# Side-chain replacements in a minibinder against a Halobacteriovorax N-acetyltransferase domain

The target is an N-acetyltransferase domain-containing protein from Halobacteriovorax, and the sequence here may cover just one domain.

Target sequence: MIIKSLVLGEVSAENLEHLQELDESYFPFPWSEQLWERARLNKDYFAFFDPQCHGFAIFLLSPLDKLAHLTKIVVNPKFRKKGYGAAILNASHSHFRVLGIERCILEVEVGNRSAIALYERHDYKKIHLKKNFYSNGADAHIMEKHL

Starting minibinder, 86 residues: DDDDDEEFFRRFARNSPRFRRILRLLRRYGGGASDDNILDWLRFAARQSSPVNSAFYLVEQLQRRGPLDEEELEEAFDELLEVLEQ

In silico complex, binder last:
């Protein structure tokens, strides 16, 4: 599976529209159009997605700390369990190794068993628990991968 | 953890008038987040390499507490960035 790996500002207008549609339709906290516009001006935002835009991830890099923070990952429900999430994560990790990034970090709701399992299969480890992290009172695991 | 967070908060507040302003902004837009949640957000924001990236991280956390409308989002981002750049 081929995954495109781009600075967010380099994503074509056509593909960007598809990523925004996925975000609005399936992510719990979609970005507004204005936030997308601001993020595209930030060279530290990276996007990873398949050519048909069945799924995507956005990372925010902190190059001085050699760190990448997974901001969002979305797979269209019609294409779940077909390896898009895994392919996107693998491509992002390979890309970040080339850039000299040493760690990836994320937050995940403790009850989101499928996402946690995906991250653990990709060598993310739970390093911290944040109580009442989400507005519904749910806790979050902070997970970290060393590249 | 709670003791470490309280000590960090106390030390940071004494040496940074900007911390008080950031804390006020995060409480204003933070959807009822606890001081513990806000301290956690600030700790991760401090790991970012620039004020712009810190502002993005903080706004992302605000969005997870409850969506801000476009006007609120612009106000929150601009105000946080202004303080973080000072």
């Amino acid at each position: 599976m081929i995954i495109k790996s781009l600075v967010l500002g380099e994503v074509s207008a056509e593909n960007l529209e598809h990523l925004q549609e996925l975000d609005e339709s399936y992510f719990p906290f979609p970005w507004s159009e204005q936030l997308w516009e601001r993020a595209r001006l930030n060279k530290d935002y990276f996007a990873f997605f398949d050519p048909q835009c069945h799924g995507f991830a956005i990372f925010l890099l902190s190059p001085l700390d050699k760190l990448a923070h997974l901001t969002k990952i979305v797979v269209n429900p019609k294409f779940r369990k077909k390896g898009y999430g895994a392919a996107i994560l693998n491509a992002s990790h390979s890309h970040f190794r080339v850039l000299g990034i040493e760690r990836c970090i994320l937050e995940v709701e403790v009850g989101n068993r499928s996402a946690i399992a995906l991250y653990e299969r990709h060598d993310y480890k739970k390093i911290h628990l944040k109580k009442n992290f989400y507005s519904n009172g749910a806790d979050a695991h902070i997970m970290e991968k060393h590249l | 953890d709670d003791d470490d967070d309280e000590e960090f908060f106390r030390r940071f507040a004494r040496n940074s008038p900007r911390f008080r302003r950031i804390l006020r902004l995060l409480r204003r837009y933070g959807g009822g987040a606890s001081d513990d949640n806000i301290l956690d957000w600030l700790r991760f924001a401090a790991r970012q390499s620039s004020p712009v990236n810190s502002a993005f991280y903080l706004v992302e956390q605000l969005q997870r507490r409850g969506p801000l409308d476009e006007e609120e989002l612009e106000e929150a981002f601009d105000e946080l960035l202004e303080v973080l750049e000072q």

The site of interest spans a target helix carrying Q34, L35 and R38, strands carrying L60, H69 and E107, and two aromatic-rich loops, F27 to S32 and K130 to S135.

All structures and effects below come from computational prediction, and none has been checked experimentally. The starting binder cannot be placed on the target with confidence. Each candidate is built on, and compared with, the current lead, meaning the best design so far.

## F56L and E74D

With F56L and E74D, the candidate is predicted to bind far more tightly and becomes the current lead. Binder L56, on helix 4, nestles against target L35, R38, A39 and Y45, while D74, on helix 5, hydrogen-bonds to target S32 and Q34. Leucine may fit that largely nonpolar patch better than a bulky ring, but either replacement could be responsible.

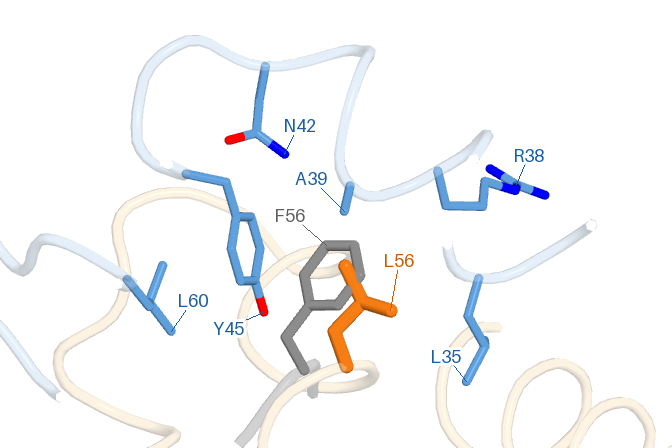
F56L beside target L35, R38, A39 and Y45, with the old side chain gray, the new one orange and target residues blue. Dashes in these pictures mark polar contacts in a single prediction; the text follows the consensus of the predictions, so the two can differ.

## Y57F and E70K

Adding Y57F and E70K gives tighter predicted binding, and both are kept. Binder position 57 rests against target H69 with or without its hydroxyl. On helix 5, E70 only leans on target S32, whereas K70 also reaches P30 and W31 and forms a salt bridge with E24. Placing a positive charge near that acid is a plausible source of the gain.

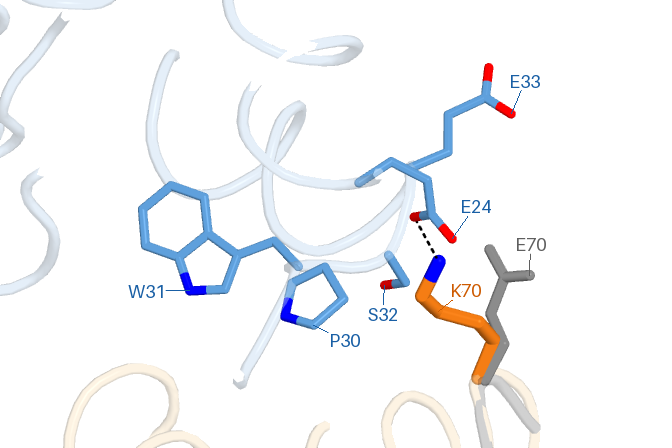
E70K with target E24, P30, W31 and S32.

## E60T and R65S

The candidate carrying E60T and R65S, both on helix 4, is predicted to bind more tightly and takes over as the current lead. T60 preserves the hydrogen bond to target W31 without glutamate's charge, perhaps making it cheaper to bury. S65 gives up arginine's hydrogen bonds to the target backbone at N132 to Y134, so those bonds appear dispensable.

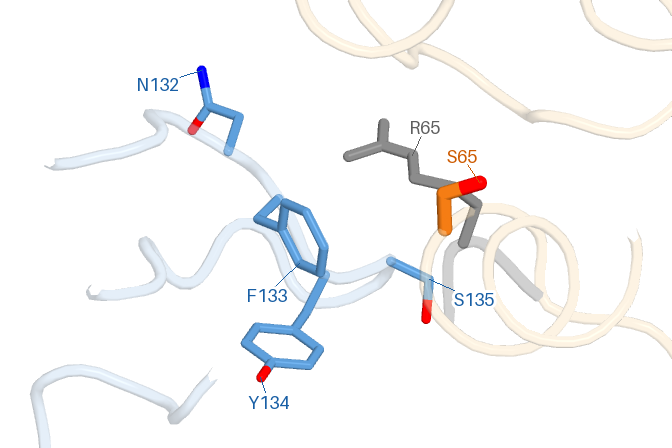
R65S alongside target N132, F133, Y134 and S135.

## N37R and W41F

N37R and W41F, on helix 3, weaken predicted binding and are dropped. R37 gains hydrogen bonds to the backbone of target N132 and F133, while F41 loses tryptophan's faint touch on F133. Elsewhere, binder N53 and F57 stop packing against target L60 and H69. New hydrogen bonds alone do not guarantee an improvement.

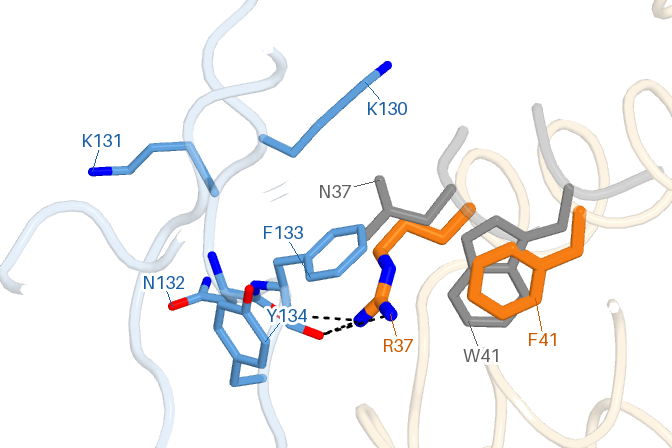
N37R and W41F near target K130 through Y134.

## F57T and Q61V

With F57T and Q61V on helix 4, the candidate is predicted to bind far more weakly, so the current lead stands. T57 no longer rests on target H69 and only grazes L60, and V61 has no lasting contact. Binder F44 also leaves target L67 and I105. Two short, beta-branched residues probably cover the strands poorly, and they are also less comfortable in a helix.

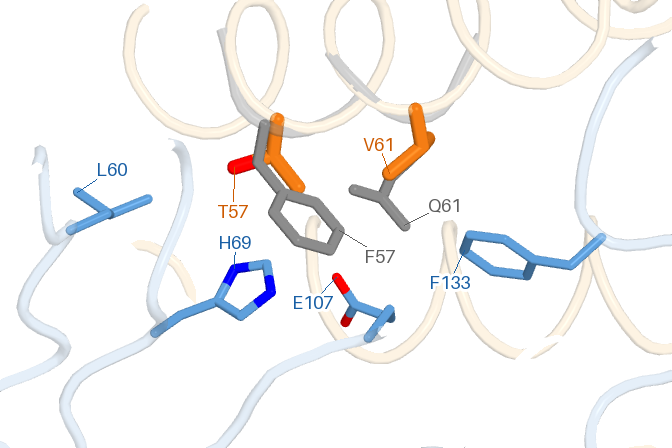
F57T and Q61V with target L60, H69, E107 and F133.

## N37R and G66A

Pairing N37R with G66A leaves predicted binding about the same, and neither is adopted. R37 again bonds to the target backbone at N132 and F133, while A66, like glycine, just brushes target S135. The packing on target L60 and H69 disappears here too, so that loss does not readily explain the setback with N37R and W41F. Suspicion there falls on W41F, though it is never tested alone.

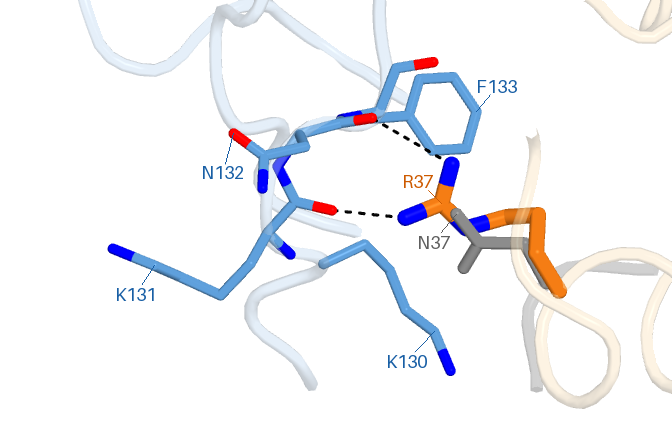
N37R next to target K130, K131, N132 and F133.

## D2E and Q48L

D2E and Q48L make no appreciable difference to predicted binding and are not carried forward. Binder position 2, on helix 1, has no stable target contact in either form. In a binder loop, L48 exchanges a hydrogen bond to target S62 for packing against L60 and S62, possibly an even trade.

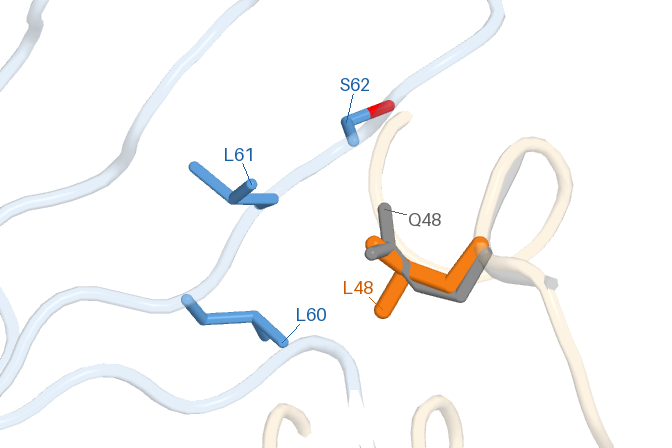
Q48L beside target L60, L61 and S62.

## Q61M and R64K

The Q61M and R64K candidate is predicted to bind about as tightly as the current lead, which stays. M61 settles against target E107. K64 keeps arginine's contacts with target F29, Y134 and S135, loses a hydrogen bond to the T71 backbone, and gains F133 packing and a salt bridge with E107. Another long, positive side chain seems able to do much the same job.

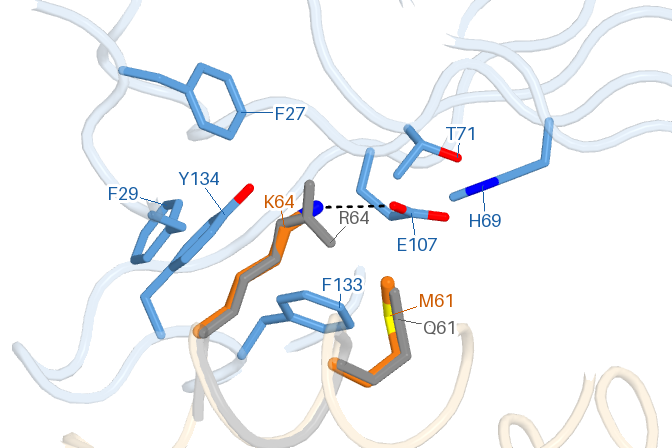
R64K and Q61M among target F29, T71, E107, F133 and Y134.

## N53R and K70M

Predicted binding is far weaker with N53R and K70M, and both are discarded. On helix 4, R53 replaces asparagine's hydrogen bonds to target N42 and D44 with packing and a D44 salt bridge. M70 still lies along target P30 to S32 but cannot pair with E24. Binder S49 and D74 also lose hydrogen bonds to target D44 and Q34, respectively. An oversized residue at 53, the missing charge at 70, or both could be the cause.

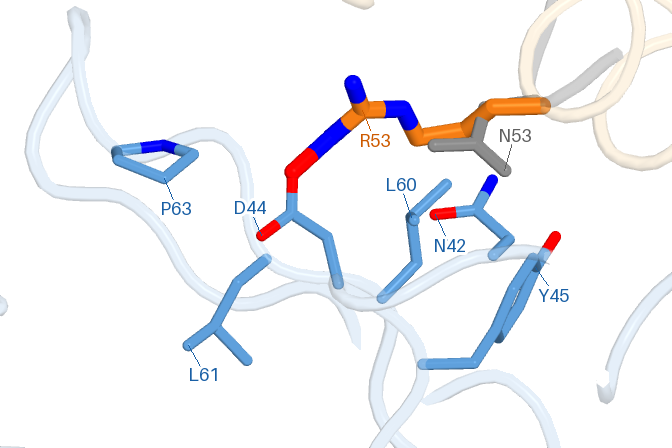
N53R with target N42, D44 and L60.

## F77H and L81Y

F77H and L81Y, on helix 5, yield a candidate predicted to bind much more weakly, so it is set aside. H77 keeps contact with target L35 and R38 but loses Q34, and binder D74 loses its hydrogen bond to that glutamine. Position 81 goes from marginal contact to none that persists. The smaller, more polar histidine may cover the target helix less well than phenylalanine.

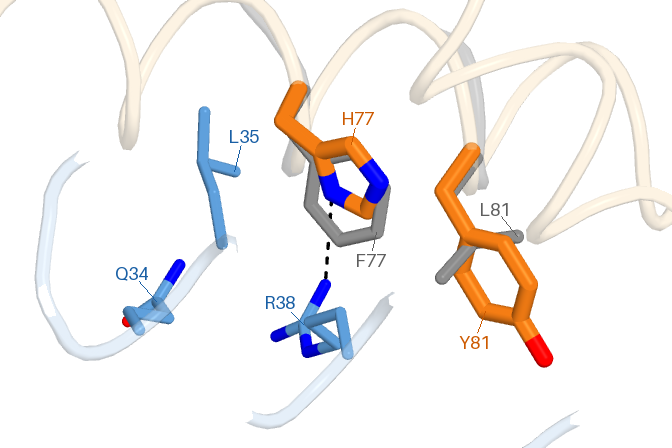
F77H and L81Y near target Q34, L35 and R38.

## K70Y and D74E

With K70Y and D74E, the binder is predicted to bind more weakly, and the current lead holds. Y70 lies against target P30, W31 and S32 without the E24 salt bridge. The longer E74 still hydrogen-bonds to target S32 but no longer to Q34. This suggests that charge matters at 70 and reach at 74, although their effects cannot be separated.

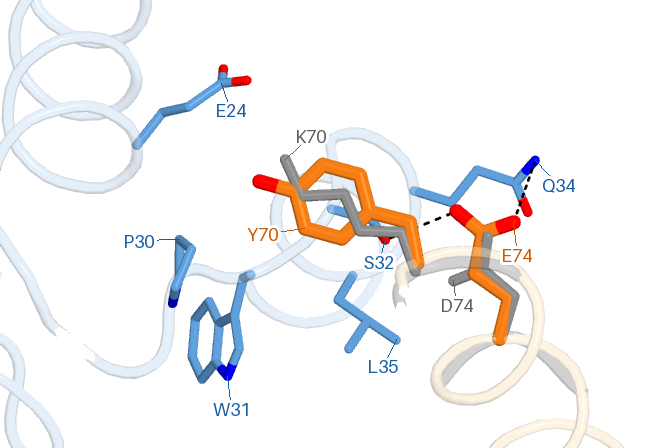
K70Y and D74E with target E24, P30, W31, S32 and Q34.

## R47G and D78T

Predicted binding is essentially unchanged by R47G and D78T, and neither is retained. G47, on helix 3, forfeits the salt bridge with target D65, while position 78 only skims target Q34 either way. That bridge may be worth little, or new packing of binder Q48 against target L60 may compensate.

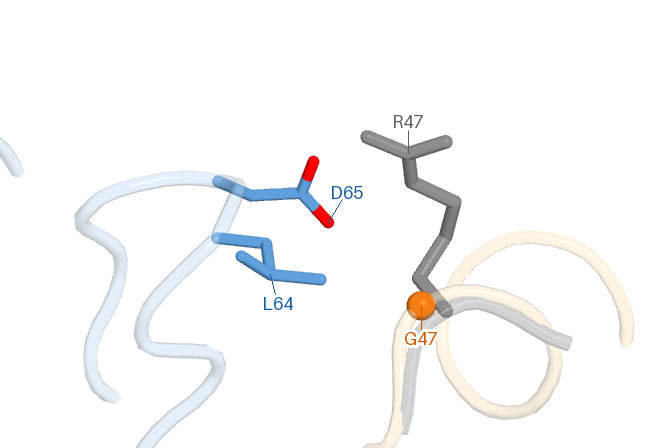
R47G beside target L64 and D65.

## T60F and L73P

The T60F and L73P candidate is predicted to bind far more weakly and goes no further. F60 reaches target F27 and T71 but loses the W31 hydrogen bond. P73 hardly meets target L35, and binder V59 loses its packing there too. Proline lacks a backbone NH and may distort helix 5, while phenylalanine may be too bulky at 60.

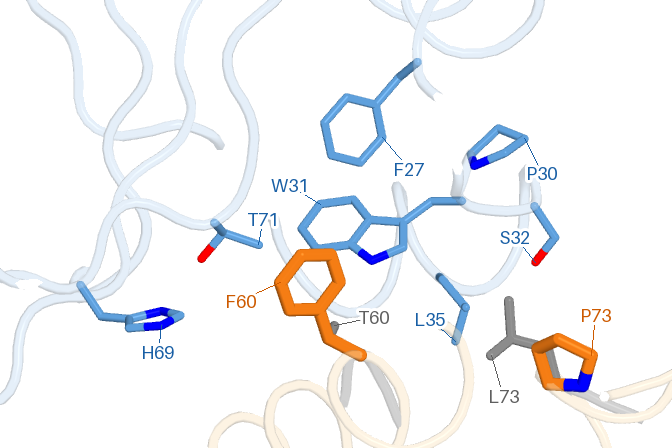
T60F and L73P with target F27, W31, L35 and T71.

## Q63Y and L73W

Q63Y and L73W sharply weaken predicted binding, leaving the current lead in place. On helix 4, Y63 still contacts target F29 but lacks glutamine's hydrogen bond to the P30 backbone. W73 loses leucine's packing against target L35 and finds no steady substitute. Larger rings apparently offer little when they do not match the local shape.

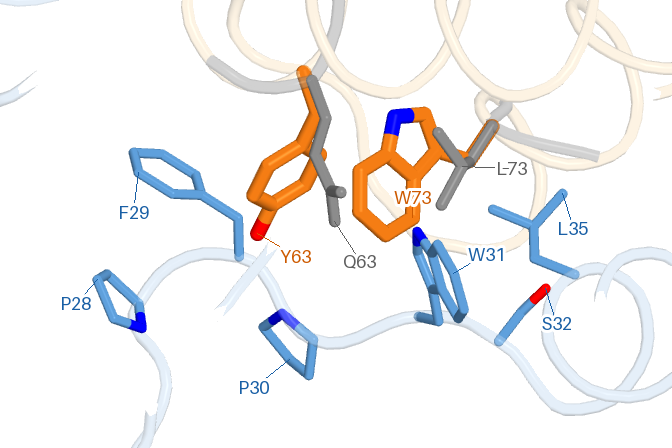
Q63Y and L73W near target F29, P30 and L35.

## Q63I and K70A

With Q63I and K70A, the candidate is predicted to bind much more weakly and is dropped. I63 stays against target F29, but its side chain cannot hydrogen-bond to the P30 backbone. A70 loses target E24 and P30 and merely grazes S32. Each replacement removes a polar interaction, and either loss could matter.

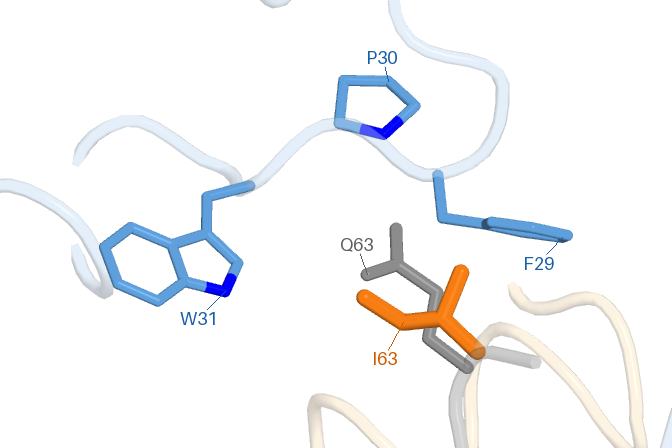
Q63I beside target F29, P30 and W31.

## R47M and L56E

R47M and L56E make predicted binding far weaker, and neither is kept. The binder can no longer be placed reliably, so there are no new contacts to read. Because position 47 tolerates glycine in an earlier candidate, L56E is the likelier cause: it would put a charge where leucine sits against target L35, R38, A39 and Y45.

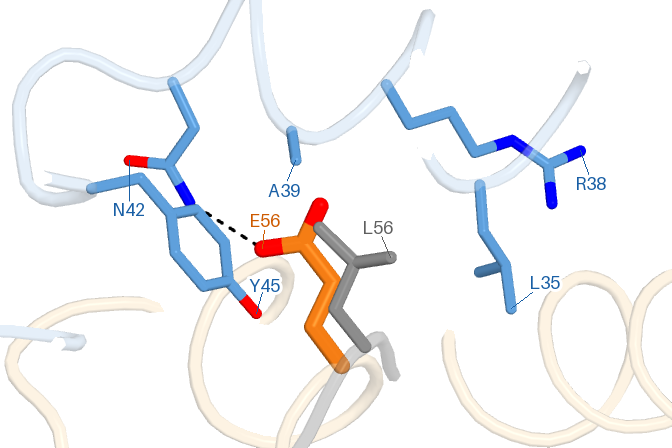
L56E with target L35, R38, A39 and Y45.

## R64N and S65Y

The R64N and S65Y candidate is predicted to bind more weakly and is not adopted. N64 holds on to target Y134 and S135 but no longer reaches F29 or the T71 backbone. Y65 bonds to the target backbone at N132 and F133, much as the original arginine does. Lost reach at 64 is a reasonable explanation, though bulk at 65 may also be unwelcome.

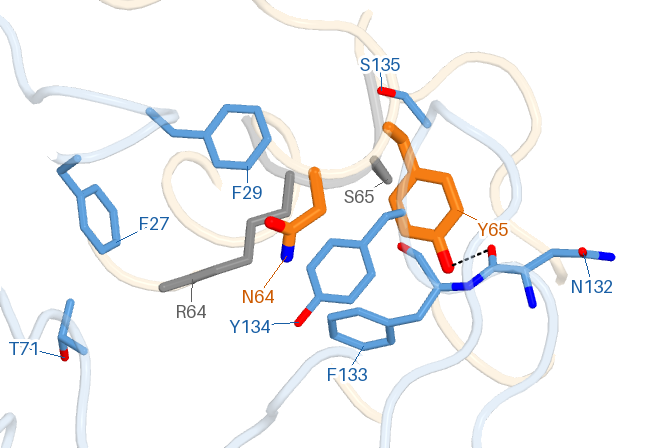
R64N and S65Y among target F29, T71 and N132 through S135.

## What this target wants from a binder

The best design carries F56L, Y57F, E60T, R65S, E70K and E74D. It has a confidently modelled interface and is predicted to bind far more tightly than the start.

Final sequence: DDDDDEEFFRRFARNSPRFRRILRLLRRYGGGASDDNILDWLRFAARQSSPVNSALFLVTQLQRSGPLDKEELDEAFDELLEVLEQ

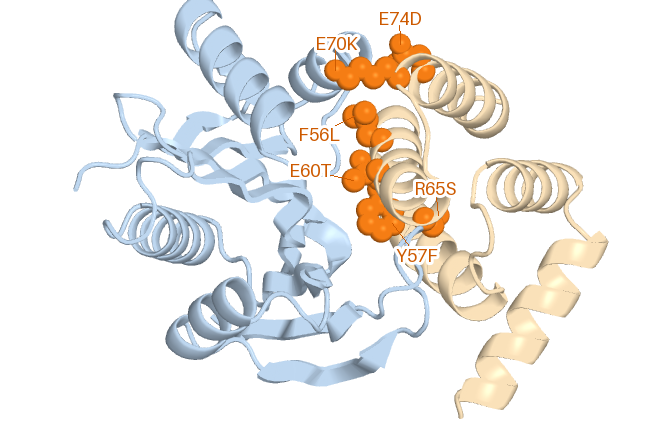
The final complex, with the target pale blue, the binder pale orange and side chains that differ from the start as orange spheres.

Binder helices 4 and 5 carry most of the interface, though paired replacements make each position's preference an inference. The predictions favor nonpolar coverage around target L35, from binder L56, V59, L73 and F77. They also favor aromatic rings over the strands, with binder F57 on target H69 and binder F44 on target L67, H69 and I105.

Around that packing, the predictions favor polar side chains of suitable length. Binder N53 pairs with target N42 and D44, T60 with target W31, Q63 with the target P30 backbone, and D74 with target S32 and Q34. Lysine suits binder position 70 opposite target E24, a long positive residue suits 64, and a small serine suffices at 65.

The predictions argue against charge at binder position 56, short beta-branched residues at 57 and 61 together, proline or tryptophan at 73, and trading the polar partners at 60, 63 and 70 for packing alone. Extra hydrogen bonds from 37 or 65 to the target loop around F133 bring no evident predicted benefit.